# Reshaping a minibinder against a Bacillaceae prolyl isomerase

The target is a peptidyl-prolyl cis-trans isomerase from Bacillaceae, possibly just one domain of it, and the starting design is a 73-residue helical minibinder. All structures and binding effects here are inferred by computation, not observed.

Target: MIIQIKGNVTYPITLDPTVWIFDDRKIKWEDAFSVGYESEVEEDEVTEHNNRIRPPVHNSVTKQNKKDVLNHSYVMPIIEFLGHAEVSNDAKEAILESDTTSTTITLDQLEQSLLLFAVDGSVVKDQGPAHLYFDDGSNREHPIKGIKKIHIQ

Starting design: DERVREETREELIDWLVEVAYVYLDRLGADPEEWDEYMDRFLFYLGQRMGGPLSEDFAEEFIRKFDERIEENQ

Predicted starting complex, target first:
């Protein structure tokens, strides 16, 4: 299942939430709505280079240790992908389209959105490929589900 | 140290293979599409690691993934 970003952008892009399990920018569900966000990118951290994929480094590696990443639910911030698409400066809203519904939100809301893509180490099966949450938790009880296209306008 | 780098790389590949296998198994992907998913994973890993993966890295990943499939048959 894929999500398309298109419309008022320089580079339309296609997202594949399945590969996000290997993306170190993903945020554990339990950390997604914390006050003072735990940023995966520490701005004051001095880093020469980092392997953005981090296995267990201890000699006790086992199949159970290798599966620890799959014991959590995850969201992915959408902001980096909007940068890759180069959303136009005059854009003001996004239409979030599923097979049966569309929902219009502001561009500010989209920029602060998190996409739930993994539930307890499995892809989102109920109205996938992702559920969209605003990072302030305002729609936590009623996320926007089944999103397949994001049309910027 | 070359020896330490090789052990770290092997551990990374082992970890990536196990995570990819279990995640795709839970997805319930059609077995005929697993090669396509492997290509997507390897391409995405290259993007996250700063460039295309070496041929040796990709070959070792695929080889170990195939072995992992055989372990569960």
């Amino acid at each position: 299942m894929i999500i398309q970003i298109k419309g008022n952008v320089t580079y339309p892009i296609t997202l594949d939430p399945t590969v996000w399990i290997f993306d170190d920018r993903k945020i554990k569900w339990e950390d997604a709505f914390s006050v003072g966000y735990e940023s995966e990118v520490e701005e004051d951290e001095v880093t020469e280079h980092n392997n953005r994929i981090r296995p267990p480094v201890h000699n006790s590696v086992t199949k159970q240790n290798k599966k620890d990443v799959l014991n959590h639910s995850y969201v992915m911030p959408i902001i980096e992908f909007l940068g890759h698409a180069e959303v136009s400066n005059d854009a003001k809203e996004a239409i979030l389209e599923s097979d049966t519904t569309s929902t219009t939100i502001t561009l500010d809301q989209l920029e602060q959105s998190l996409l739930l893509f993994a539930v307890d180490g499995s892809v989102v099966k109920d109205q996938g490929p992702a559920h969209l949450y605003f990072d302030d938790g305002s729609n936590r009880e009623h996320p926007i589900k089944g999103i397949k296209k994001i049309h910027i306008q | 140290d070359e020896r330490v780098r090789e052990e770290t790389r092997e551990e990374l590949i082992d970890w990536l293979v196990e995570v990819a296998y279990v995640y795709l198994d839970r997805l319930g992907a059609d077995p005929e599409e697993w090669d396509e998913y492997m290509d997507r994973f390897l391409f995405y890993l290259g993007q996250r690691m700063g460039g295309p993966l070496s041929e040796d890295f990709a070959e070792e990943f695929i080889r170990k993934f195939d072995e992992r499939i055989e372990e569960n048959q």

The binder's first two helices form the interface. Its Trp15, Leu16, Val19, Ala20, Phe41 and Leu45 surround the target's Phe22, while its Tyr23 and Leu27 lie against the loop carrying target Val123. Binder Arg40 and Arg48 form salt bridges with target aspartates. Each mutant is made from, and compared with, the best design so far, called the template.

## 1. L12M, W15F, V22I

All three changes lie in helix 1. Binder Leu12 touches target Pro55, and binder Val22 meets target Leu70. The binder's Trp15 covers the target's Phe22, Pro55, Pro56, Lys66 and Val69, and hydrogen-bonds to the Lys66 backbone.

Predicted affinity hardly moves, so the template stays. Met12 finds no lasting partner, Phe15 keeps only target Lys66 and Val69, and Ile22 still meets Leu70. The indole's broad footprint appears dispensable.

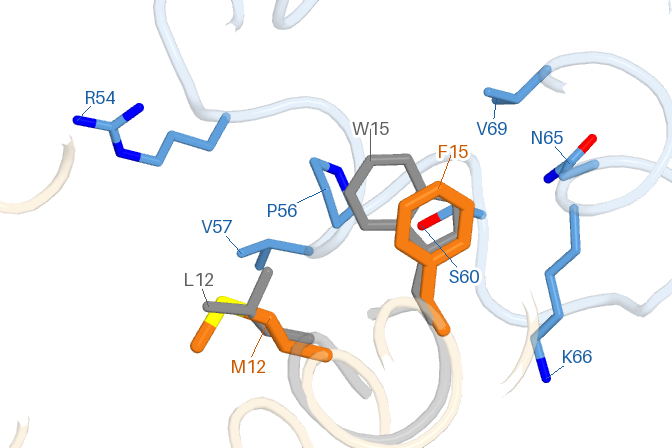
W15F and L12M near target Pro56, Lys66 and Val69, with old side chains in gray, new ones in orange and target residues in blue. Throughout, dashed lines are the polar contacts of just the one model drawn; the discussion ignores those that don't recur across predictions.

## 2. W15Y, L27M

Tyrosine replaces the binder's Trp15, which spans target Phe22 to Lys66, and methionine replaces its Leu27, which rests against target Val123.

Computed binding goes up, and this becomes the template. Tyr15 retains only target Lys66, while Met27 keeps Val123. The contacts do not explain the gain, and neither change can be credited alone.

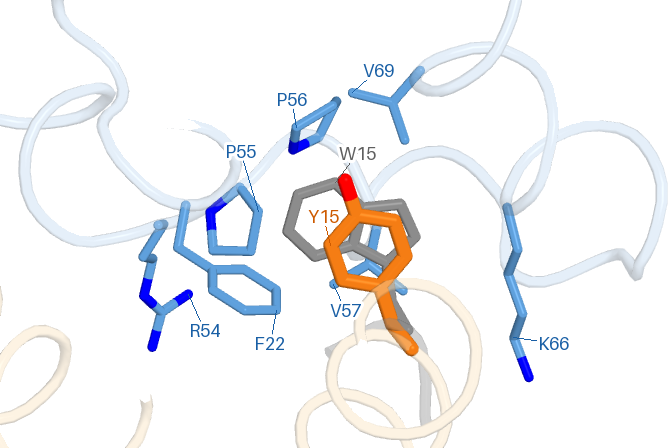
W15Y among target Phe22, Pro55, Pro56, Lys66 and Val69.

## 3. R40G, F41R

In helix 2, binder Arg40 pairs with target Asp16, and binder Phe41 covers the target's Thr18, Val19 and Phe22.

The mutant underperforms badly in silico, with no reliable placement on the target. Glycine removes a salt bridge and tends to weaken helices, while arginine brings charge to a largely nonpolar patch. Either could be responsible.

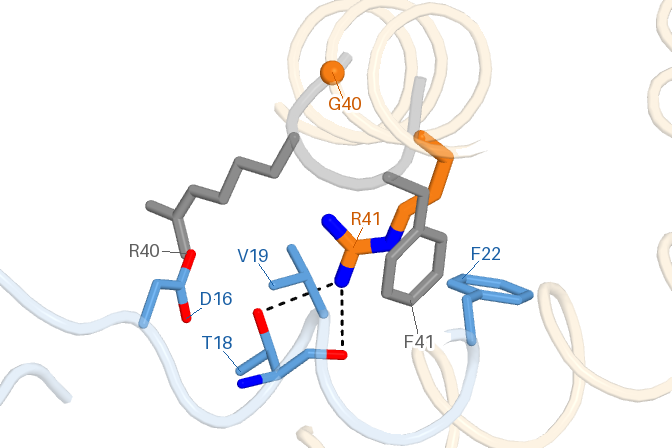
F41R and R40G beside target Asp16, Thr18, Val19 and Phe22.

## 4. Y15F, L16V, V19W

These changes run along helix 1, where Tyr15 touches target Lys66, Leu16 touches target Phe22, and the binder's Val19 sits between target Phe22 and Val69.

Predicted affinity decreases sharply, and the docking becomes uncertain. Phenylalanine at 15 was tolerated in mutant 1, so suspicion falls on the others. Tryptophan may overfill the space at 19, and valine at 16 is shorter and less helix-friendly than leucine.

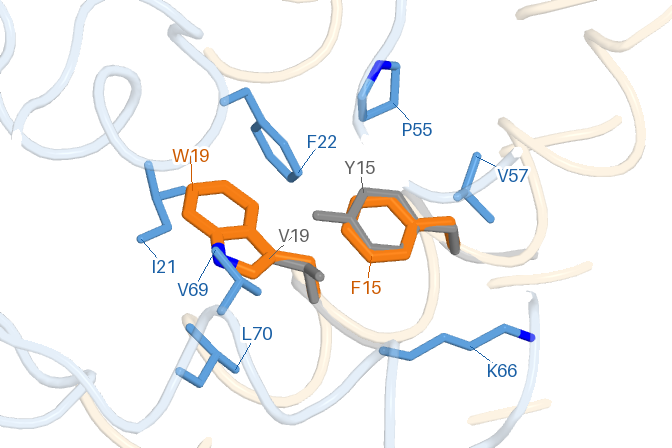
V19W and Y15F laid onto the template's pose, near target Phe22, Lys66, Val69 and Leu70.

## 5. Y23M, M27L

Binder Tyr23 bridges the target's Thr18 and Ile21 and its loop from Gly121 to Val123. Binder Met27 also touches Val123.

These changes are expected to reduce affinity greatly, and no dependable complex emerges. Leucine at 27 worked in the starting design, making the missing tyrosine the likelier cause. A flexible methionine may be unable to stand in for a flat ring between two target segments.

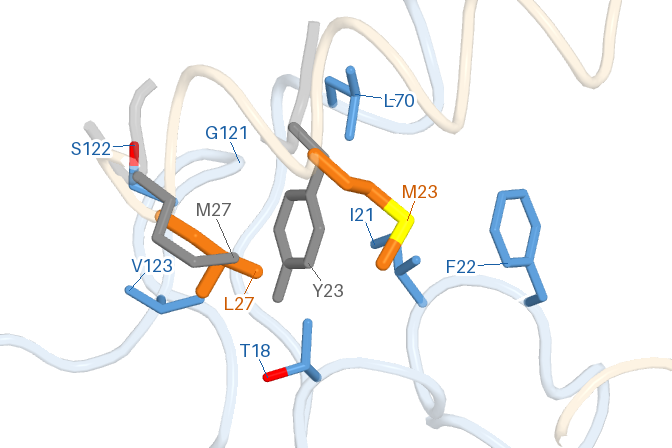
Y23M and M27L laid onto the template's pose, near target Thr18, Ile21 and Gly121 to Val123.

## 6. T8R, Y44H

Binder Thr8 only grazes target His58. Binder Tyr44 leans on the target's Val19, Trp20 and Asp23, hydrogen-bonding to the aspartate.

The mutant outperforms the template in silico and replaces it. His44 keeps target Val19 and the bond to Asp23 but gives up Trp20. Arg8 has no consistent partner, and binder Leu45 eases away from target Phe22. The smaller ring evidently suffices, though nothing here accounts for the gain.

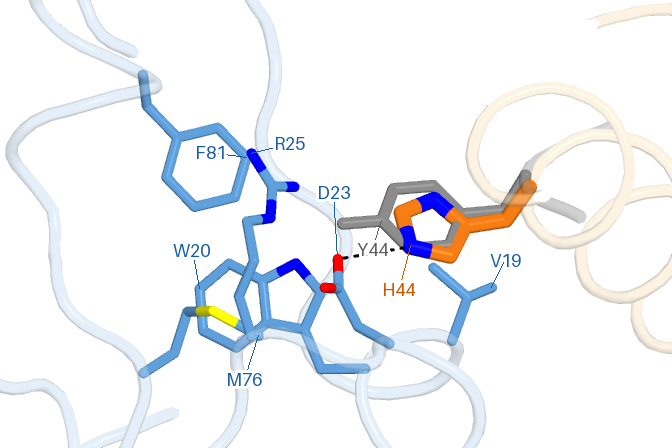
Y44H beside target Val19, Trp20 and Asp23.

## 7. Y15F, A20M, L45R

The binder's Tyr15 touches target Lys66. Its Ala20 sits against target Phe22, which its Leu45 now just brushes.

Computed binding goes down steeply. Phe15 meets target Lys66 and Val69, Met20 touches Phe22, and Arg45 makes no lasting contact, while the binder's Val19 loses target Val69. Extra bulk at 20, or charge at 45, may disturb the fit around Phe22.

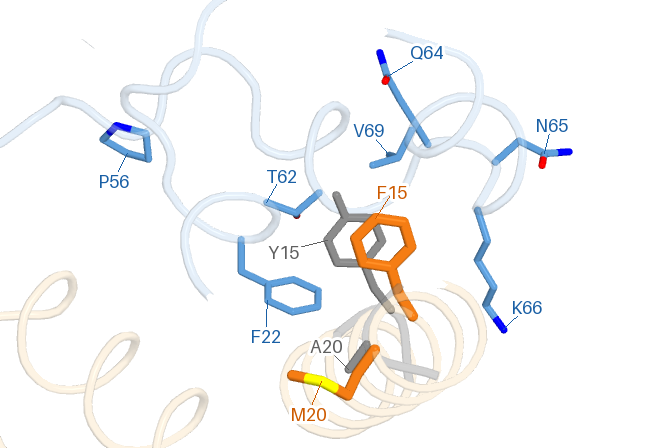
Y15F and A20M near target Phe22, Lys66 and Val69.

## 8. E18F, R48K

Binder Glu18 lightly touches target Lys67. Binder Arg48 forms salt bridges with target Asp23 and Asp24, despite lying against the like-charged Arg25.

A large decrease in predicted affinity follows, without a trustworthy pose. Lysine keeps the charge but lacks the broad guanidinium group that may be needed to span both aspartates. Phenylalanine in place of an acid near a target lysine could also contribute.

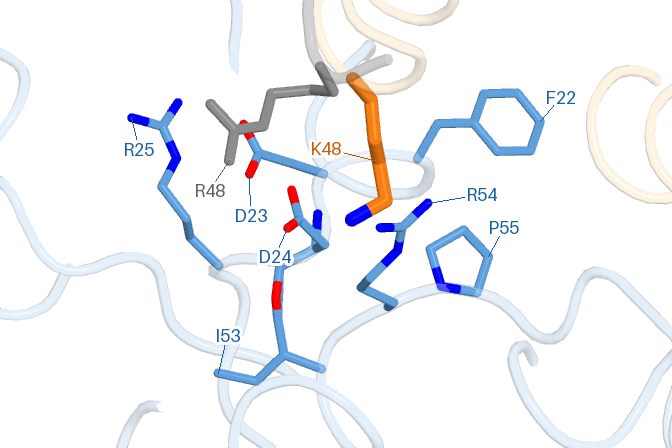
R48K laid onto the template's pose, beside target Asp23, Asp24 and Arg25.

## 9. Y37F, R48T

Both changes are in helix 2, where Tyr37 rests on target Thr18 and Arg48 pairs with target Asp23 and Asp24.

In silico the mutant underperforms by a wide margin, and its position on the target is unresolved. Threonine has neither the reach nor the charge for those salt bridges, a plausible cause, although the lost hydroxyl at 37 may matter too.

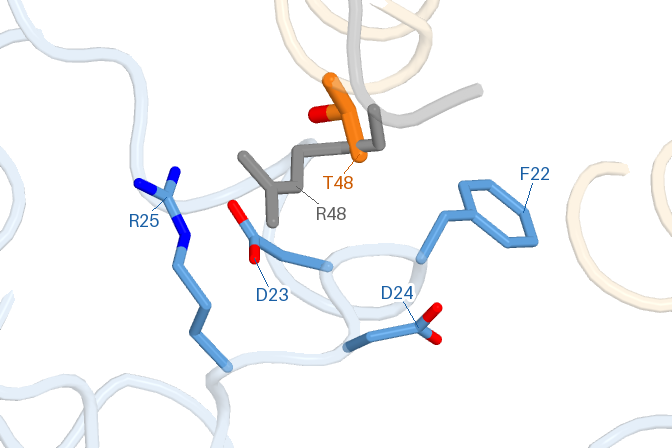
R48T with target Phe22, Asp23, Asp24 and Arg25.

## 10. D14N, R48N

Asparagine replaces binder Asp14, which skims target Lys66, and binder Arg48, the partner of target Asp23 and Asp24.

Predicted affinity decreases. Asn14 remains peripheral, and Asn48 trades the salt bridges for a hydrogen bond to the backbone of target Phe22. Binder Leu45 regains Phe22, but binder Arg26 loses a bond to the backbone of target Asp120. A neutral amide seems only a partial substitute at 48.

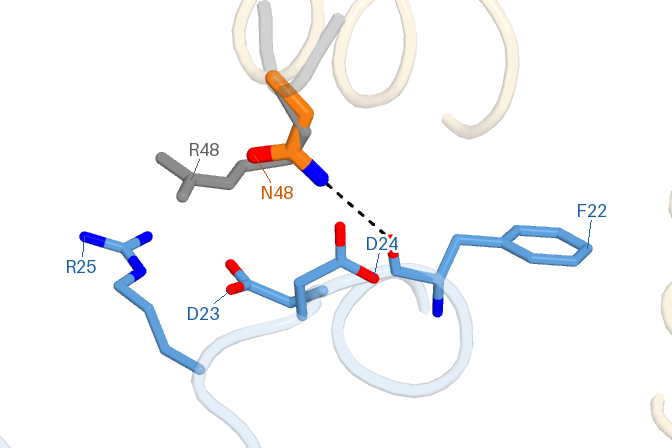
R48N beside target Phe22, Asp23 and Asp24.

## 11. A20S, F41V, M49R

Binder Ala20 touches target Phe22, and binder Phe41 covers the target's Thr18, Val19 and Phe22. Binder Met49 has no regular contact.

Together the changes are expected to enhance affinity, and all carry forward into a new template. Ser20 just grazes Phe22, Val41 touches only that residue, and Arg49 stays free. The binder shifts, bringing its Tyr15 onto target Phe22 and Val61 and its Val19 onto target Ile21. Less bulk at 41 may let helix 1 settle closer, but that change is not tested alone.

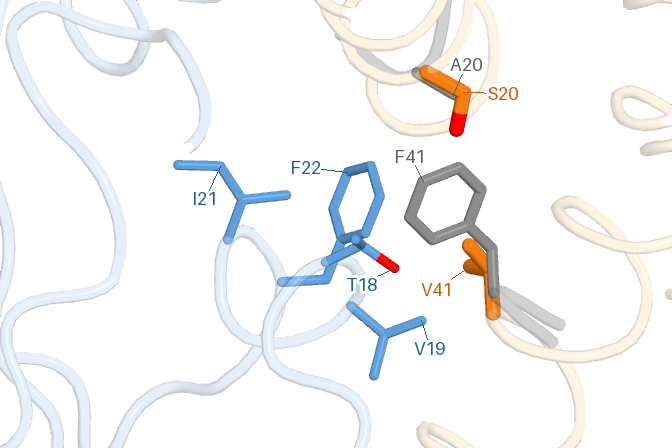
F41V and A20S near target Thr18, Val19, Ile21 and Phe22.

## 12. R8S, V19F

Binder Arg8 brushes target His58 and Thr62. The binder's Val19 now nestles among target Ile21, Phe22, Lys66, Val69 and Leu70.

Computed binding goes down a long way. Ser8 stays marginal, and Phe19 keeps those neighbors except Lys66. Binder Arg26 gains packing with target Leu70, but binder Tyr15 loses target Phe22 and Val69, and binder Tyr23 loses target Thr18. A ring at 19 probably props the helix away, consistent with mutant 4.

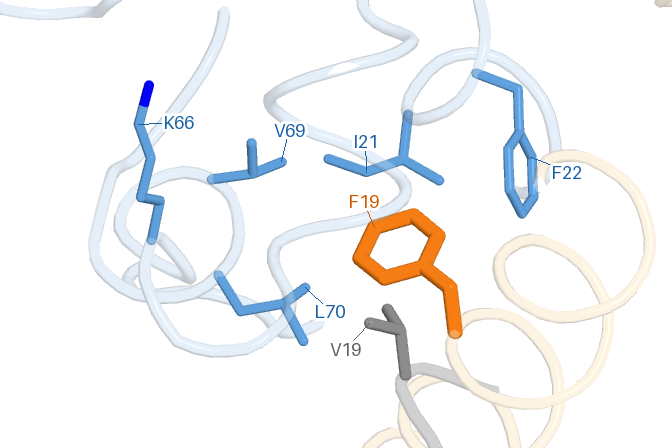
V19F among target Ile21, Phe22, Lys66, Val69 and Leu70.

## 13. R40K, R48D

Binder Arg40 pairs with target Asp16. Binder Arg48 bridges target Asp23 and Asp24 and lies against Arg25 and Val57.

The mutant is expected to have reduced affinity. Lys40 preserves its salt bridge, whereas Asp48 loses the arginine's pairings and sets a negative charge beside target Asp23. That reversal is the likelier cause.

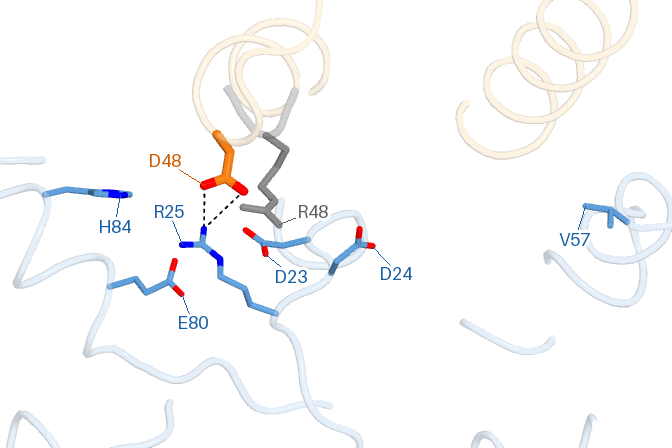
R48D near target Asp23, Asp24, Arg25 and Val57.

## 14. Y23R, Q47M

Binder Tyr23 spans the target's Thr18, Ile21 and Gly121 to Val123, while binder Gln47 has no steady partner.

Computed binding goes down. Met47 stays unengaged, and Arg23 keeps only target Ile21 and a hydrogen bond to the Gly121 backbone. Binder Arg26 loses its bonds to the backbone of target Leu70 and Gly121. Binder Tyr15 and Tyr37 pick up target Asn65 and Val19, respectively, apparently too little to make up for the ring.

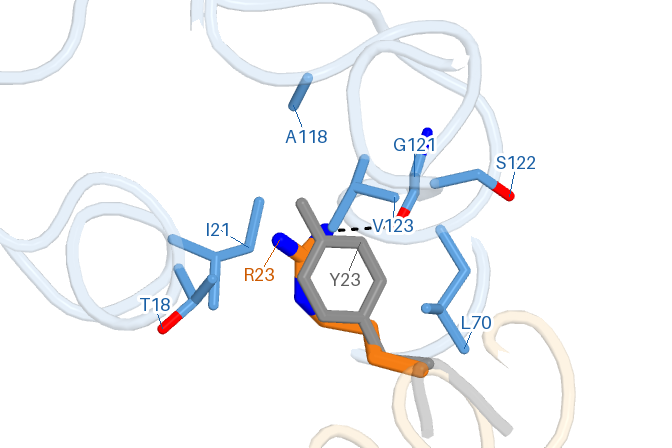
Y23R near target Thr18, Ile21 and Gly121 to Val123.

## 15. Y15F, E32S

Binder Tyr15 now touches target Phe22, Val61, Gln64, Lys66 and Val69, and hydrogen-bonds to Gln64. Binder Glu32 makes no lasting contact.

Predicted affinity is essentially unchanged, and the template is kept. Phe15 holds everything but Gln64, Ser32 is free, and binder Arg26 loses its bond to target Leu70. The ring at 15 seems to matter more than its hydroxyl.

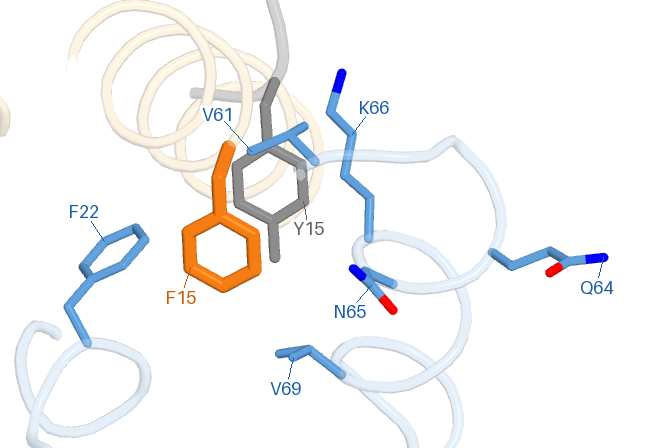
Y15F among target Phe22, Val61, Gln64, Lys66 and Val69.

## 16. R3A, R9D

Binder Arg3 and Arg9 lie early in helix 1, and neither consistently touches the target.

The mutant performs on a par with the template in silico and is not adopted. The new residues also stay clear, although binder Tyr37 picks up the target's Val19. Charge this far from the interface appears to matter little.

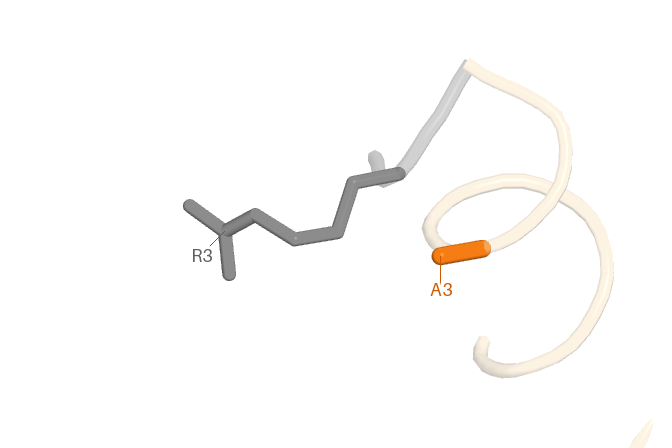
R3A, with no target residue close enough to be drawn.

## 17. D14E, S20N

Binder Asp14 skims target Lys66, and binder Ser20 lightly touches target Phe22.

Predicted affinity decreases markedly. Glu14 remains marginal, while Asn20 presses against Phe22 and binder Tyr15 loses target Phe22 and Val69. As with methionine in mutant 7, a larger residue at 20 may crowd its neighbors out of place.

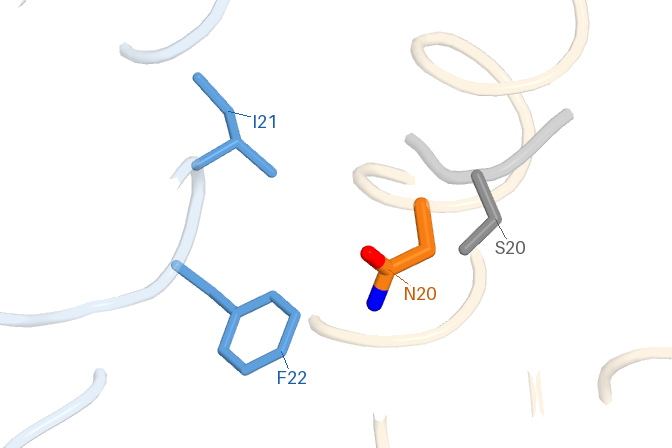
S20N beside target Ile21 and Phe22.

## What this target wants from a binder

The best design is mutant 11, carrying T8R, W15Y, A20S, L27M, F41V, Y44H and M49R. It far outperforms the start in silico, and its interface is modelled with confidence.

Final design: DERVREERREELIDYLVEVSYVYLDRMGADPEEWDEYMDRVLFHLGQRRGGPLSEDFAEEFIRKFDERIEENQ

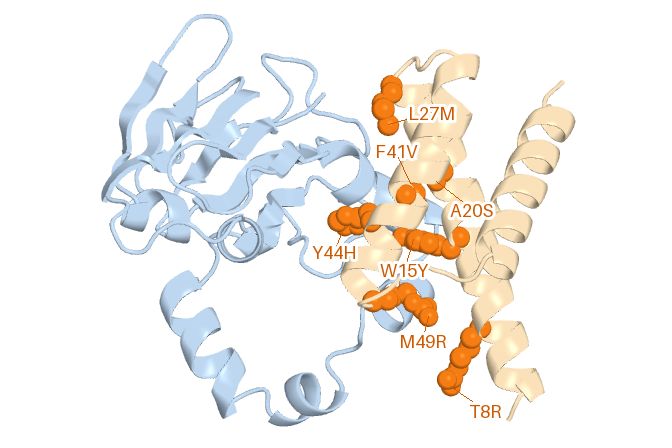
The final complex, with the target in pale blue, the binder in pale orange and side chains that differ from the start as orange spheres.

The predictions favor a close, uncrowded fit around target Phe22. On the binder, that means tyrosine or phenylalanine at 15, leucine at 16, a compact valine at 19, serine or alanine at 20, and a nonpolar residue at 41, where valine suffices. They also favor Tyr23 spanning target Thr18, Ile21 and the Val123 loop, with methionine or leucine at 27 and Arg26 bonding to the nearby target backbone.

Along helix 2, the favored pattern is Tyr37 against target Thr18, a positive charge at 40 for Asp16, histidine or tyrosine at 44 bonding to Asp23, and arginine at 48 for Asp23 and Asp24.

The predictions argue against aromatic bulk at binder position 19, anything larger than serine at 20, glycine at 40 combined with arginine at 41, and replacing Tyr23 or Arg48. Every mutant combines changes, so these preferences are inferences, firmest where the pattern recurs.